# Substitutions in a nanobody against holo-[acyl-carrier-protein] synthase

The target is holo-[acyl-carrier-protein] synthase from Limosilactobacillus reuteri.

Target sequence: MIKGIGIDITEIERVKKAATAHSQFIQHVLTPTELEQYSQFSGQRSVEYLAGRWSLKESFAKAYGTGIGANLGFHDIEIIDNQYGAPIVTKSPYNGNAHASVSHTATLVMTEVILESENK

Starting nanobody, numbered sequentially along the chain: EVQLVESGGGLVQAGGSLRLSCAASGFTASKVEMDWYRQAPGKQRVVVASITSVGTTNYSNSVKGRFTISRDNAKNTVYLQMNSLKPEDTAVYYCAADLLRSPDDLYDYWGQGTQVTVSS

This is the structural model for those sequences.
Amino acid sequence: MIKGIGIDITEIERVKKAATAHSQFIQHVLTPTELEQYSQFSGQRSVEYLAGRWSLKESFAKAYGTGIGANLGFHDIEIIDNQYGAPIVTKSPYNGNAHASVSHTATLVMTEVILESENK
Amino acid sequence: EVQLVESGGGLVQAGGSLRLSCAASGFTASKVEMDWYRQAPGKQRVVVASITSVGTTNYSNSVKGRFTISRDNAKNTVYLQMNSLKPEDTAVYYCAADLLRSPDDLYDYWGQGTQVTVSS
């Protein structure tokens, strides 16, 4: 049973500007485990990864129903690429299955998170 | 007035332990994310541990299993228990309170830091 759906579209340049303007922005958005993946990228790919994680966590927050804030922060959600490059939610406050997908153009990232009830 | 005051740093032999404290005033520490960062000489300040407002903890791989972040809400204080210390843990350790609402709306509050020196 689907409990929530969230989508987000984010301008990659807006995230790049924030990361440039604030030295701690990247570490604020990414968990330490995500930072390790991030550090393996350079150039445009690293910006795409960061914007993707920002957007995925926005989509999660919309699916969860709270938005990012006092009850759900960026470090409450961890999303790690598997060996095929697919985003897997490895940590979240949601007690059930969370599914994530990312797509992007040269300038935009689009993400979706679907929360469904736990199967027994 | 928001203040974060770190204490508990010092000189310790490799393999030893220290407990850092961060006393918060001017806000309720349990309602925001609290982080421990460290900065080695000539290096950038990096996150080593975080505890979110809902209690999620995160650790960098370099300290995972050795460091434990915790919070005492009655004392409005955050702790970093550091065990099995190594010379590479030598740094100034900072307590931070982090608020991120949008790419353009990031608030950081920092303590002045406490020096940790681990001798071989």

All structures and binding changes described here are computational predictions, not experimental observations.

## Step 1: Asn58→Glu

When introduced into the starting binder, Asn58→Glu is predicted to impair binding severely. In the binder's CDR2 loop, Asn58 rests against target Pro32 and hydrogen-bonds to target Lys91 and the backbone of His75. The variant has no reliable modelled pose, so its contacts are unknown. Asparagine can both donate and accept hydrogen bonds, whereas charged glutamate only accepts, which may explain the loss. The starting design remains the reference, the best design so far.

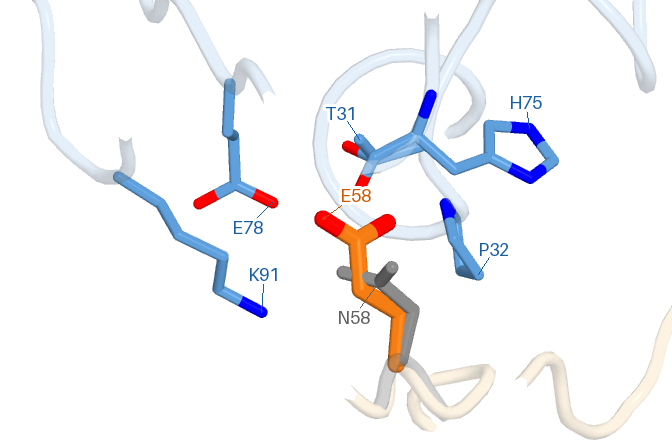
Asn58→Glu laid onto the earlier pose near target Pro32, His75 and Lys91, with the old side chain gray, the new one orange and target residues blue. Only one of the repeated predictions is pictured each time, with dashes for its possible hydrogen bonds; the text counts only contacts that most of the models share.

## Step 2: Ser50→Arg

The predicted outcome of Ser50→Arg is a less stable complex. Ser50, in CDR2, only grazes target His75. Arginine lies against that histidine and hydrogen-bonds to the backbone of target Gln27, but other contacts suffer: binder Val47 loses its packing with Gln27, Asn58 its bond to target Lys91, and Leu100 its contact with target Phe25. The long side chain seems to make room for itself at the expense of the wider interface. Serine stays.

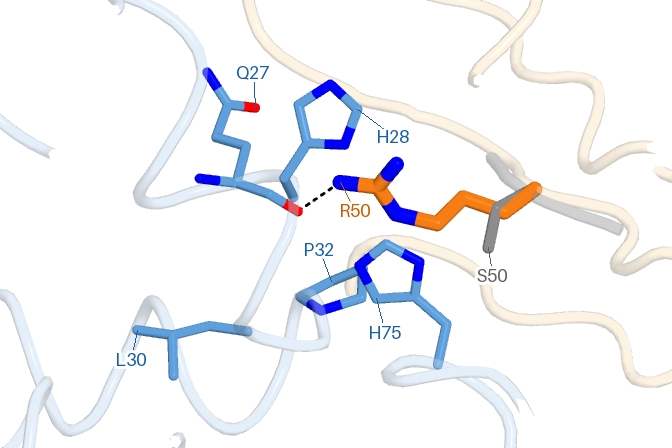
Ser50→Arg with target Gln27, His28 and His75.

## Step 3: Asp98→Val

Asp98→Val may render the binder far more potent at binding than the reference, according to the prediction. Both side chains at this CDR3 position sit against target His28. With valine, binder Tyr37 also gains packing and a hydrogen bond with His28, and binder Leu100 reaches target Val29. Burying a carboxylate is costly because it must shed water, so a small nonpolar group plausibly lets this region close more snugly. This variant becomes the reference.

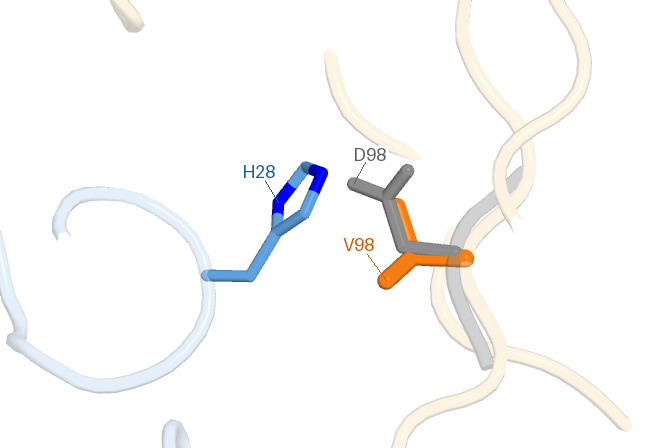
Asp98→Val beside target His28.

## Step 4: Thr56→Lys

The computed effect of Thr56→Lys on binding is strongly detrimental. Thr56, in CDR2, touches target Asp76 and hydrogen-bonds to it. Lysine might look like a natural partner for an aspartate, yet it gives up both interactions and lies against target Ser92 instead. It is probably too long to put its charge where the threonine hydroxyl sat. The reference keeps Thr56.

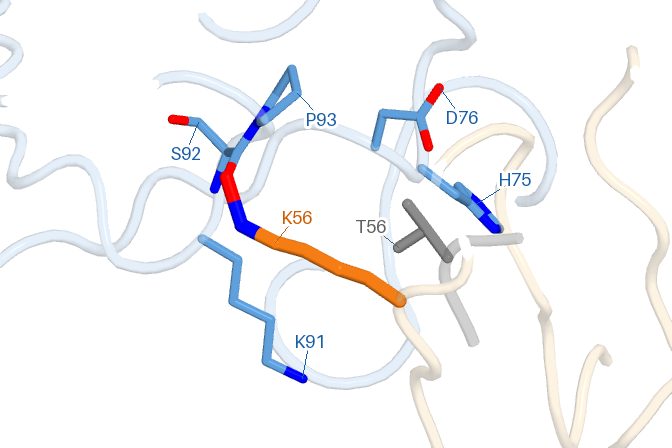
Thr56→Lys with target Asp76, Lys91 and Ser92.

## Step 5: Thr57→Ile

Following Thr57→Ile, the binder is expected to bind about as strongly as before. This CDR2 residue hydrogen-bonds to target Lys91 through its own backbone, and isoleucine does the same. A main-chain contact can often survive a change of side chain. The substitution is not carried forward.

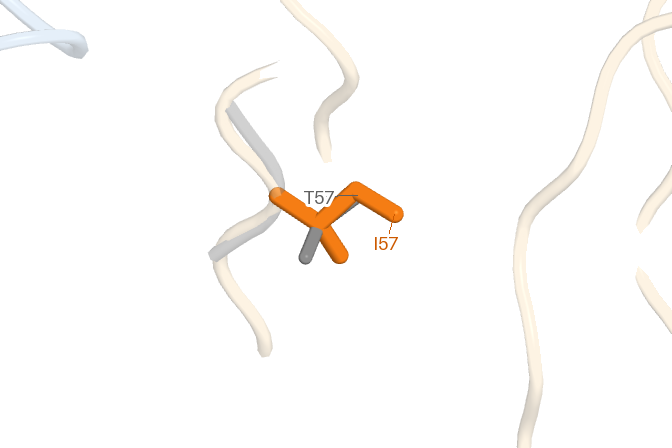
Thr57→Ile, with no target residue near enough to be drawn.

## Step 6: Val54→Leu

Introducing Val54→Leu improves predicted binding. Valine at this CDR2 position contacts target Asn71, while leucine extends to target Leu72, Asp76 and Pro93 as well. The extra carbon apparently lets a nonpolar side chain cover surface that valine cannot reach. The Leu54 design becomes the reference.

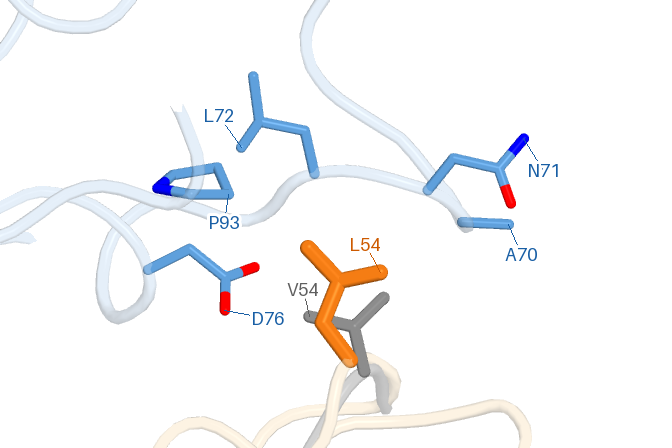
Val54→Leu among target Asn71, Leu72, Asp76 and Pro93.

## Step 7: Asn58→His + Tyr59→Asp + Arg101→Glu

The modelled outcome of Asn58→His + Tyr59→Asp + Arg101→Glu is a destabilized complex. Histidine preserves the contacts with target Thr31, Pro32 and the His75 backbone, but touches target Lys91 without hydrogen-bonding to it. Binder positions 59, in CDR2, and 101, in CDR3, only skim the target before and after. Elsewhere, binder Tyr37 loses its packing with target Gln27, and binder Leu100 with target Val29. The missing Lys91 bond may matter, but the substitutions cannot be judged separately, and none is kept.

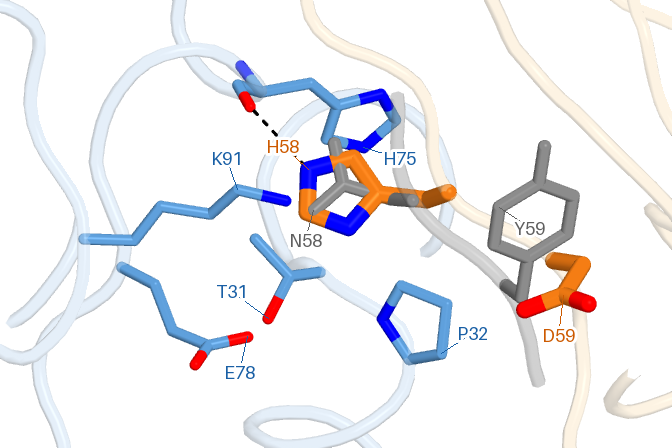
Asn58→His + Tyr59→Asp with target Thr31, Pro32, His75 and Lys91.

## Step 8: Leu100→Ile

Leu100→Ile is predicted to leave the binder about as potent at binding as the reference. Leu100, in CDR3, nestles among target His28, Val29, Trp54 and Phe74. Isoleucine loses Val29 but retains the aromatic partners, suggesting that this patch tolerates different branching in a nonpolar residue of the same size. Leucine stays.

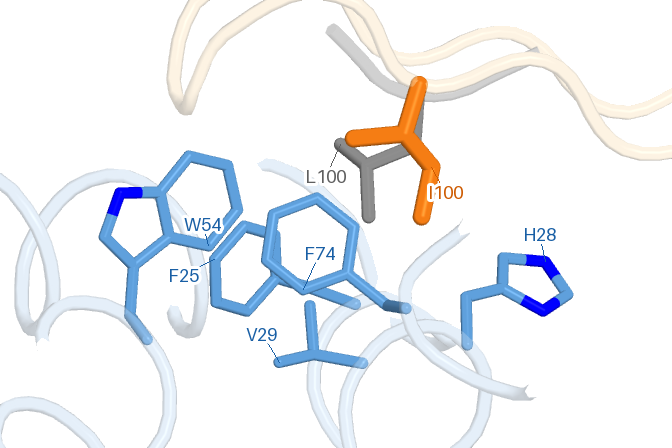
Leu100→Ile among target His28, Val29, Trp54 and Phe74.

## Step 9: Thr52→Asn + Leu54→Lys + Asp104→Glu

The effect of Thr52→Asn + Leu54→Lys + Asp104→Glu on predicted binding is highly detrimental. In CDR2, Asn52 still hydrogen-bonds to target Asp76 but lacks threonine's close fit against His75 and Asp76, and Lys54 retains only target Asn71. In CDR3, Glu104 preserves the salt bridge to target Arg14. Binder Thr56 loses its bond to Asp76, and binder Asn58 its packing with target Thr31 and Pro32, although binder Ser60 now meets Pro32. The losses point to a disturbed CDR2 without isolating a cause. The reference is unchanged.

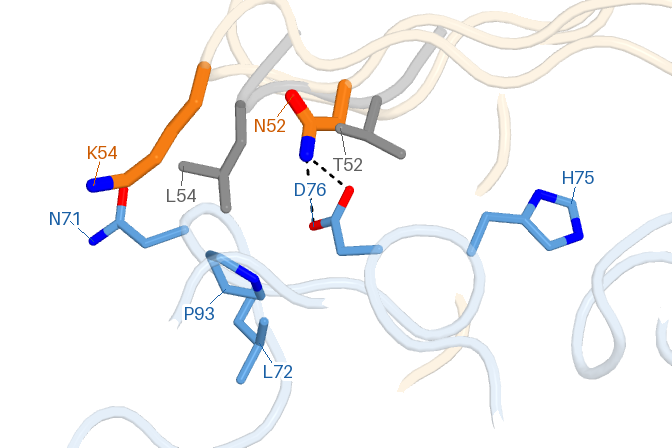
Thr52→Asn + Leu54→Lys with target Asn71, His75, Asp76 and Pro93.

## Step 10: Glu33→Arg + Pro103→Leu + Leu106→Asp

Following Glu33→Arg + Pro103→Leu + Leu106→Asp, the binder is predicted to bind more strongly. In CDR1, Arg33 touches and hydrogen-bonds to target His75 as glutamate did, and adds packing with target His28 and bonds to the backbone of Gln27 and His28. Arginine suits such a role because it can donate to backbone carbonyls.

In CDR3, Leu103 keeps proline's contacts with target Arg14 and Trp54 and extends to the nonpolar Val15 and Phe25. Asp106 stays against target His22, Phe25 and His28, adding a hydrogen bond to His28 and, through its own backbone, to His22. Binder Ser50 gains a bond to target His75, while binder Tyr37 lets go of His28. The gain belongs to the set, and all three substitutions enter the reference.

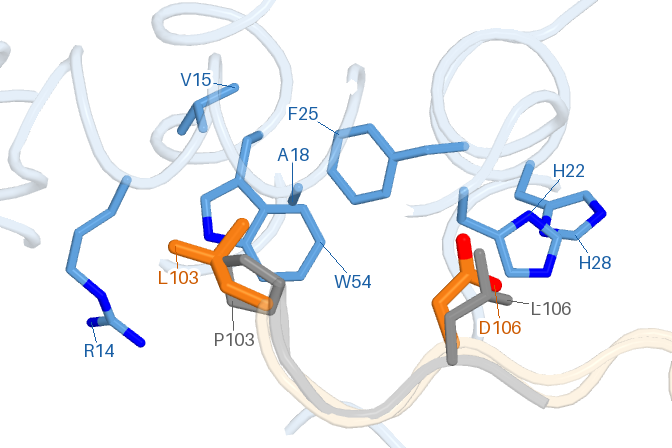
Pro103→Leu + Leu106→Asp with target Arg14, Val15, His22, Phe25, His28 and Trp54.

## Step 11: Arg33→Ser

When introduced into this binder, Arg33→Ser impairs modelled binding. Serine only brushes target His75, and arginine's hydrogen bonds to that residue and to the backbone of target Gln27 and His28 disappear. This suggests that arginine's reach is useful, though a comparison with serine cannot tell us how much it gains over the original glutamate. Arg33 is retained.

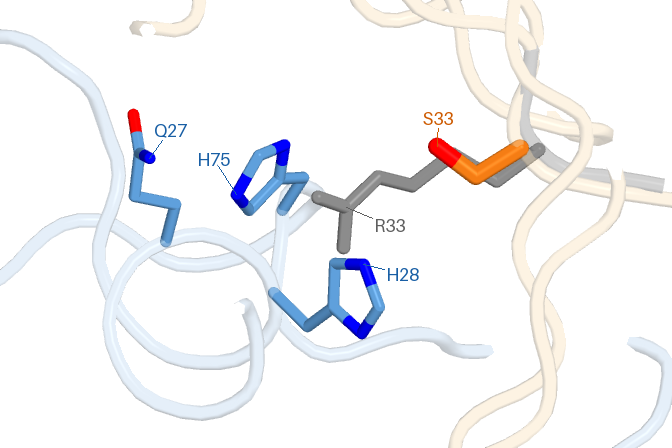
Arg33→Ser with target Gln27, His28 and His75.

## Step 12: Thr56→Glu

The predicted outcome of Thr56→Glu is a greatly destabilized complex. No dependable pose emerges, but glutamate removes the hydroxyl that bonds to target Asp76 and would probably bring like charges together. Since lysine also fares badly here, charge is unlikely to be the whole explanation. The position appears to need a short hydrogen-bond donor, and Thr56 stays.

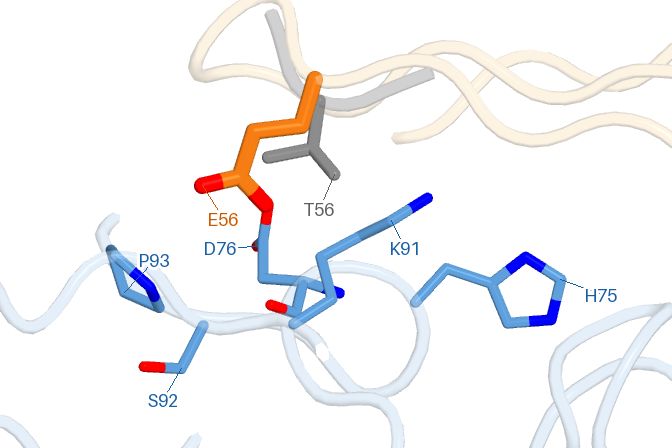
Thr56→Glu laid onto the earlier pose near target His75, Asp76 and Lys91.

## Step 13: Thr52→Lys + Arg101→Val + Ser102→Val

Thr52→Lys + Arg101→Val + Ser102→Val is expected to render the binder far less potent at binding than the reference. The variant cannot be placed on the target with confidence. In the reference, Thr52 fits against target His75 and hydrogen-bonds to Asp76, whereas CDR3 residues Arg101 and Ser102 hardly reach target Ile68 and Trp54, respectively. That makes position 52 the natural suspect, but the valines could also reshape CDR3. The set is dropped.

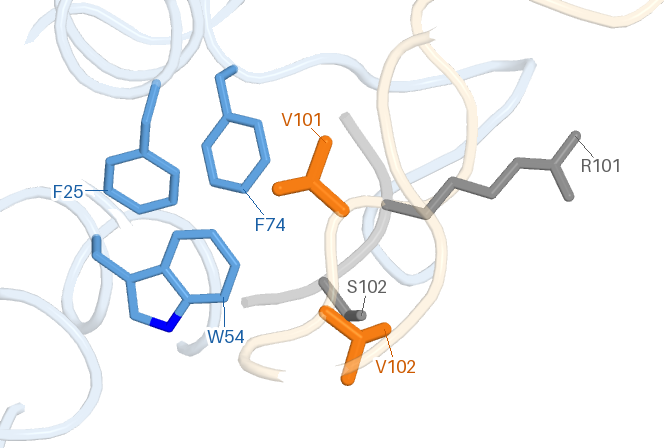
Arg101→Val + Ser102→Val with target Phe25, Trp54 and Phe74.

## Step 14: Val98→Asn

The computed effect of Val98→Asn on binding is severely detrimental. Valine lies against target His28, while the asparagine variant yields no trustworthy pose. Asparagine resembles the original aspartate without its charge, and both do far worse than valine. Valine's advantage therefore seems to come from its nonpolar, branched shape, beyond merely being neutral. Val98 remains.

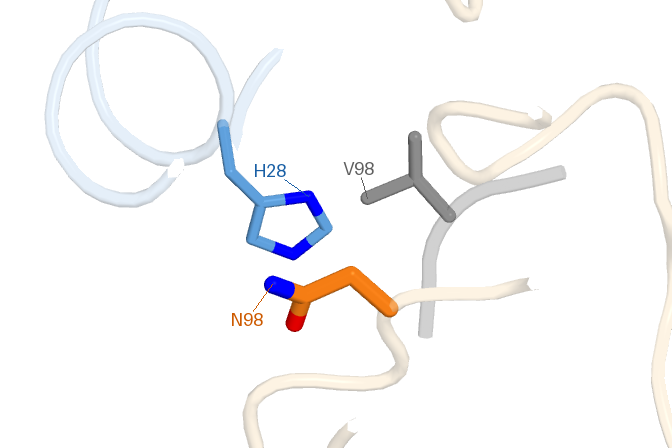
Val98→Asn beside target His28.

## Step 15: Leu103→Lys

Following Leu103→Lys, the binder is predicted to bind much more weakly. Leucine contacts target Arg14, Val15, Phe25 and Trp54, but lysine finds no lasting partner. Binder Arg33 also loses its bonds to target Gln27 and His75, and binder Leu100 parts from Phe25. A positive charge is probably unwelcome on a greasy patch bordered by arginine. The reference keeps leucine.

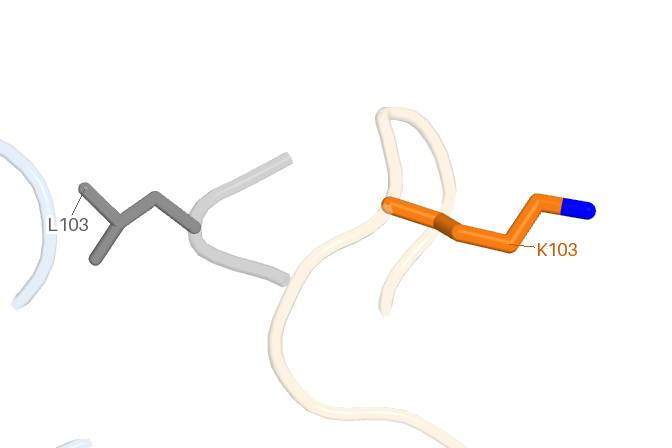
Leu103→Lys, with the old binder laid onto the new pose and no target residue near enough to be drawn.

## Step 16: Leu103→Trp

Placed in this binder, Leu103→Trp sharply impairs predicted binding. Tryptophan keeps target Arg14, Val15 and Trp54 and adds Thr10 and Ala18, but loses Phe25. Meanwhile binder Leu100 separates from target Phe25, Val29 and Trp54. The bulky ring seems to pry Leu100 off the patch they share, a reminder to look beyond the substituted residue. Leu103 stays.

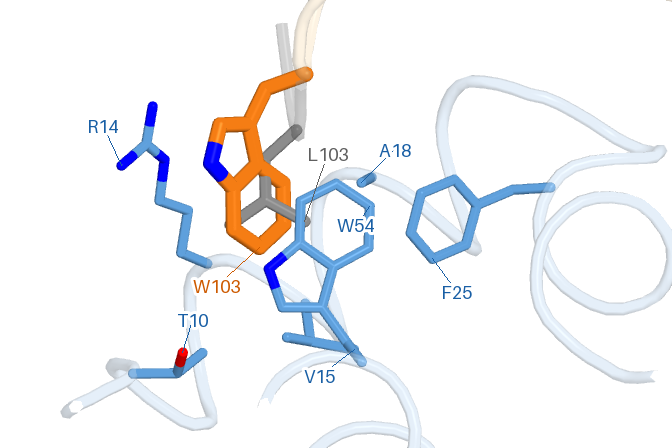
Leu103→Trp among target Thr10, Arg14, Val15, Ala18, Phe25 and Trp54.

## Step 17: Leu100→Tyr

The modelled outcome of Leu100→Tyr is a much less stable complex. Tyrosine retains target Phe25, Val29, Trp54 and Phe74 but loses His28. Binder Asp106 also loses its packing with His28, while gaining a bond to target His22. These modest shifts only partly explain so large a drop; a rigid ring with a polar tip may fit poorly where leucine and isoleucine both serve. Leu100 is retained.

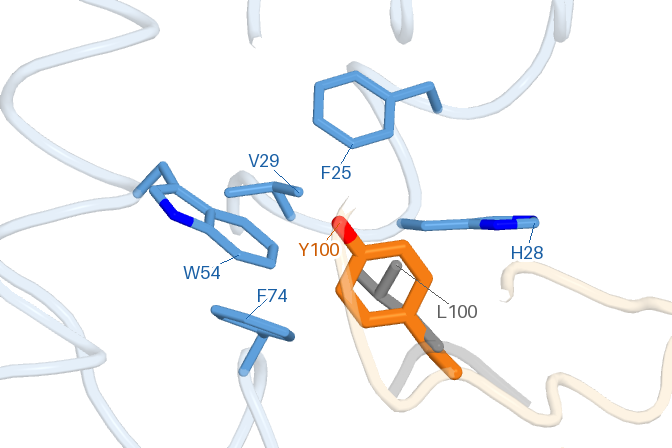
Leu100→Tyr among target Phe25, His28, Val29, Trp54 and Phe74.

## Step 18: Leu103→Ile

Leu103→Ile may leave the binder about as potent at binding as the reference, the prediction suggests. Isoleucine keeps target Arg14, Val15 and Trp54 and trades Phe25 for Ala18. Binder Thr56 gains contact with target Lys91, and binder Asp108 loses a bond to target His22. Set beside lysine and tryptophan, this implies that moderate size and nonpolar character matter more than exact branching. The reference is unchanged.

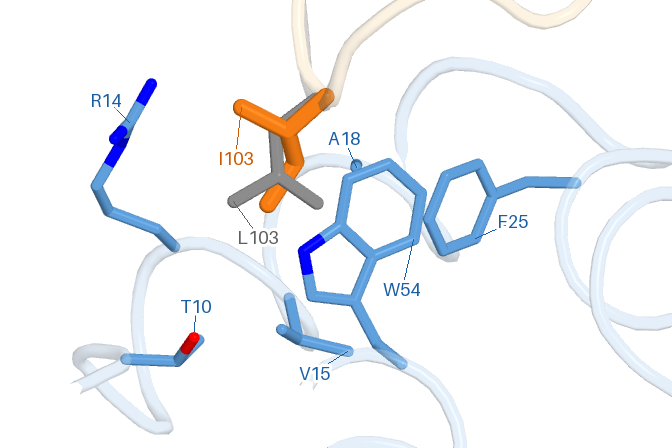
Leu103→Ile among target Arg14, Val15, Ala18, Phe25 and Trp54.

## Step 19: Tyr107→His

The predicted effect of Tyr107→His on binding is essentially neutral. Either ring at this CDR3 position makes only glancing contact with target His22 and His28, so there is presumably little to gain or lose in the exchange. Tyr107 stays.

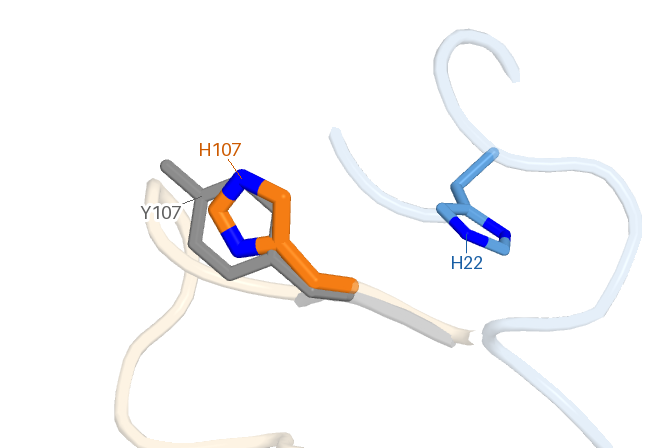
Tyr107→His near target His22.

## The resulting design

The best design overall is the reference established in step 10. It carries Glu33→Arg + Val54→Leu + Asp98→Val + Pro103→Leu + Leu106→Asp, has a confidently modelled interface, and is predicted to bind far better than the starting nanobody.

Final sequence: EVQLVESGGGLVQAGGSLRLSCAASGFTASKVRMDWYRQAPGKQRVVVASITSLGTTNYSNSVKGRFTISRDNAKNTVYLQMNSLKPEDTAVYYCAAVLLRSLDDDYDYWGQGTQVTVSS

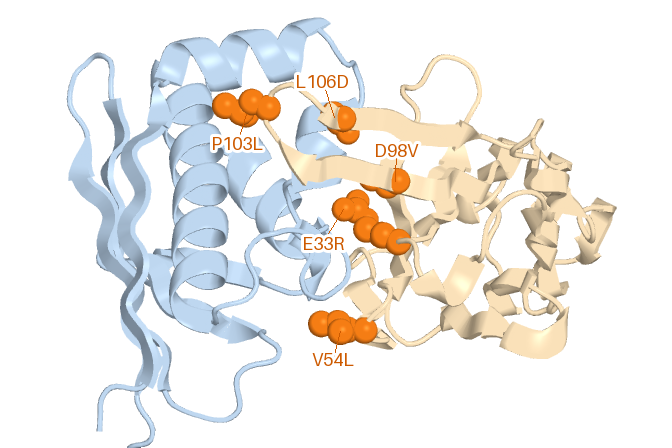
The whole final complex, with the target pale blue, the binder pale orange and the side chains that differ from the start as orange spheres.

## What this target wants from a binder

In CDR3, the predictions favor small to medium aliphatic side chains: valine at 98 against target His28, and leucine or isoleucine at 100 and 103 on the hydrophobic surface around target Trp54. Acidic residues border this core in the best design, with binder Asp104 pairing with target Arg14, and binder Asp106 and Asp108 hydrogen-bonding to target His22 and His28, though their individual contributions are untested.

Around target His75 and Asp76, the predictions favor well-placed hydrogen bonds. These come from the compact binder residues Thr56 and Asn58, probably helped by Thr52, and from Arg33, which spans from target His75 to the backbone of Gln27 and His28. Leucine at binder position 54 adds useful packing at the edge. The conservative or peripheral changes tried at binder positions 57 and 107 make little difference.

The predictions argue against polar residues at binder position 98, large aromatics at 100 or 103, lysine at 103, long charged side chains at 50 or 56, and glutamate at 58. They favor a larger side chain when it fills available space, and disfavor one that gains its contacts by displacing those of its neighbors.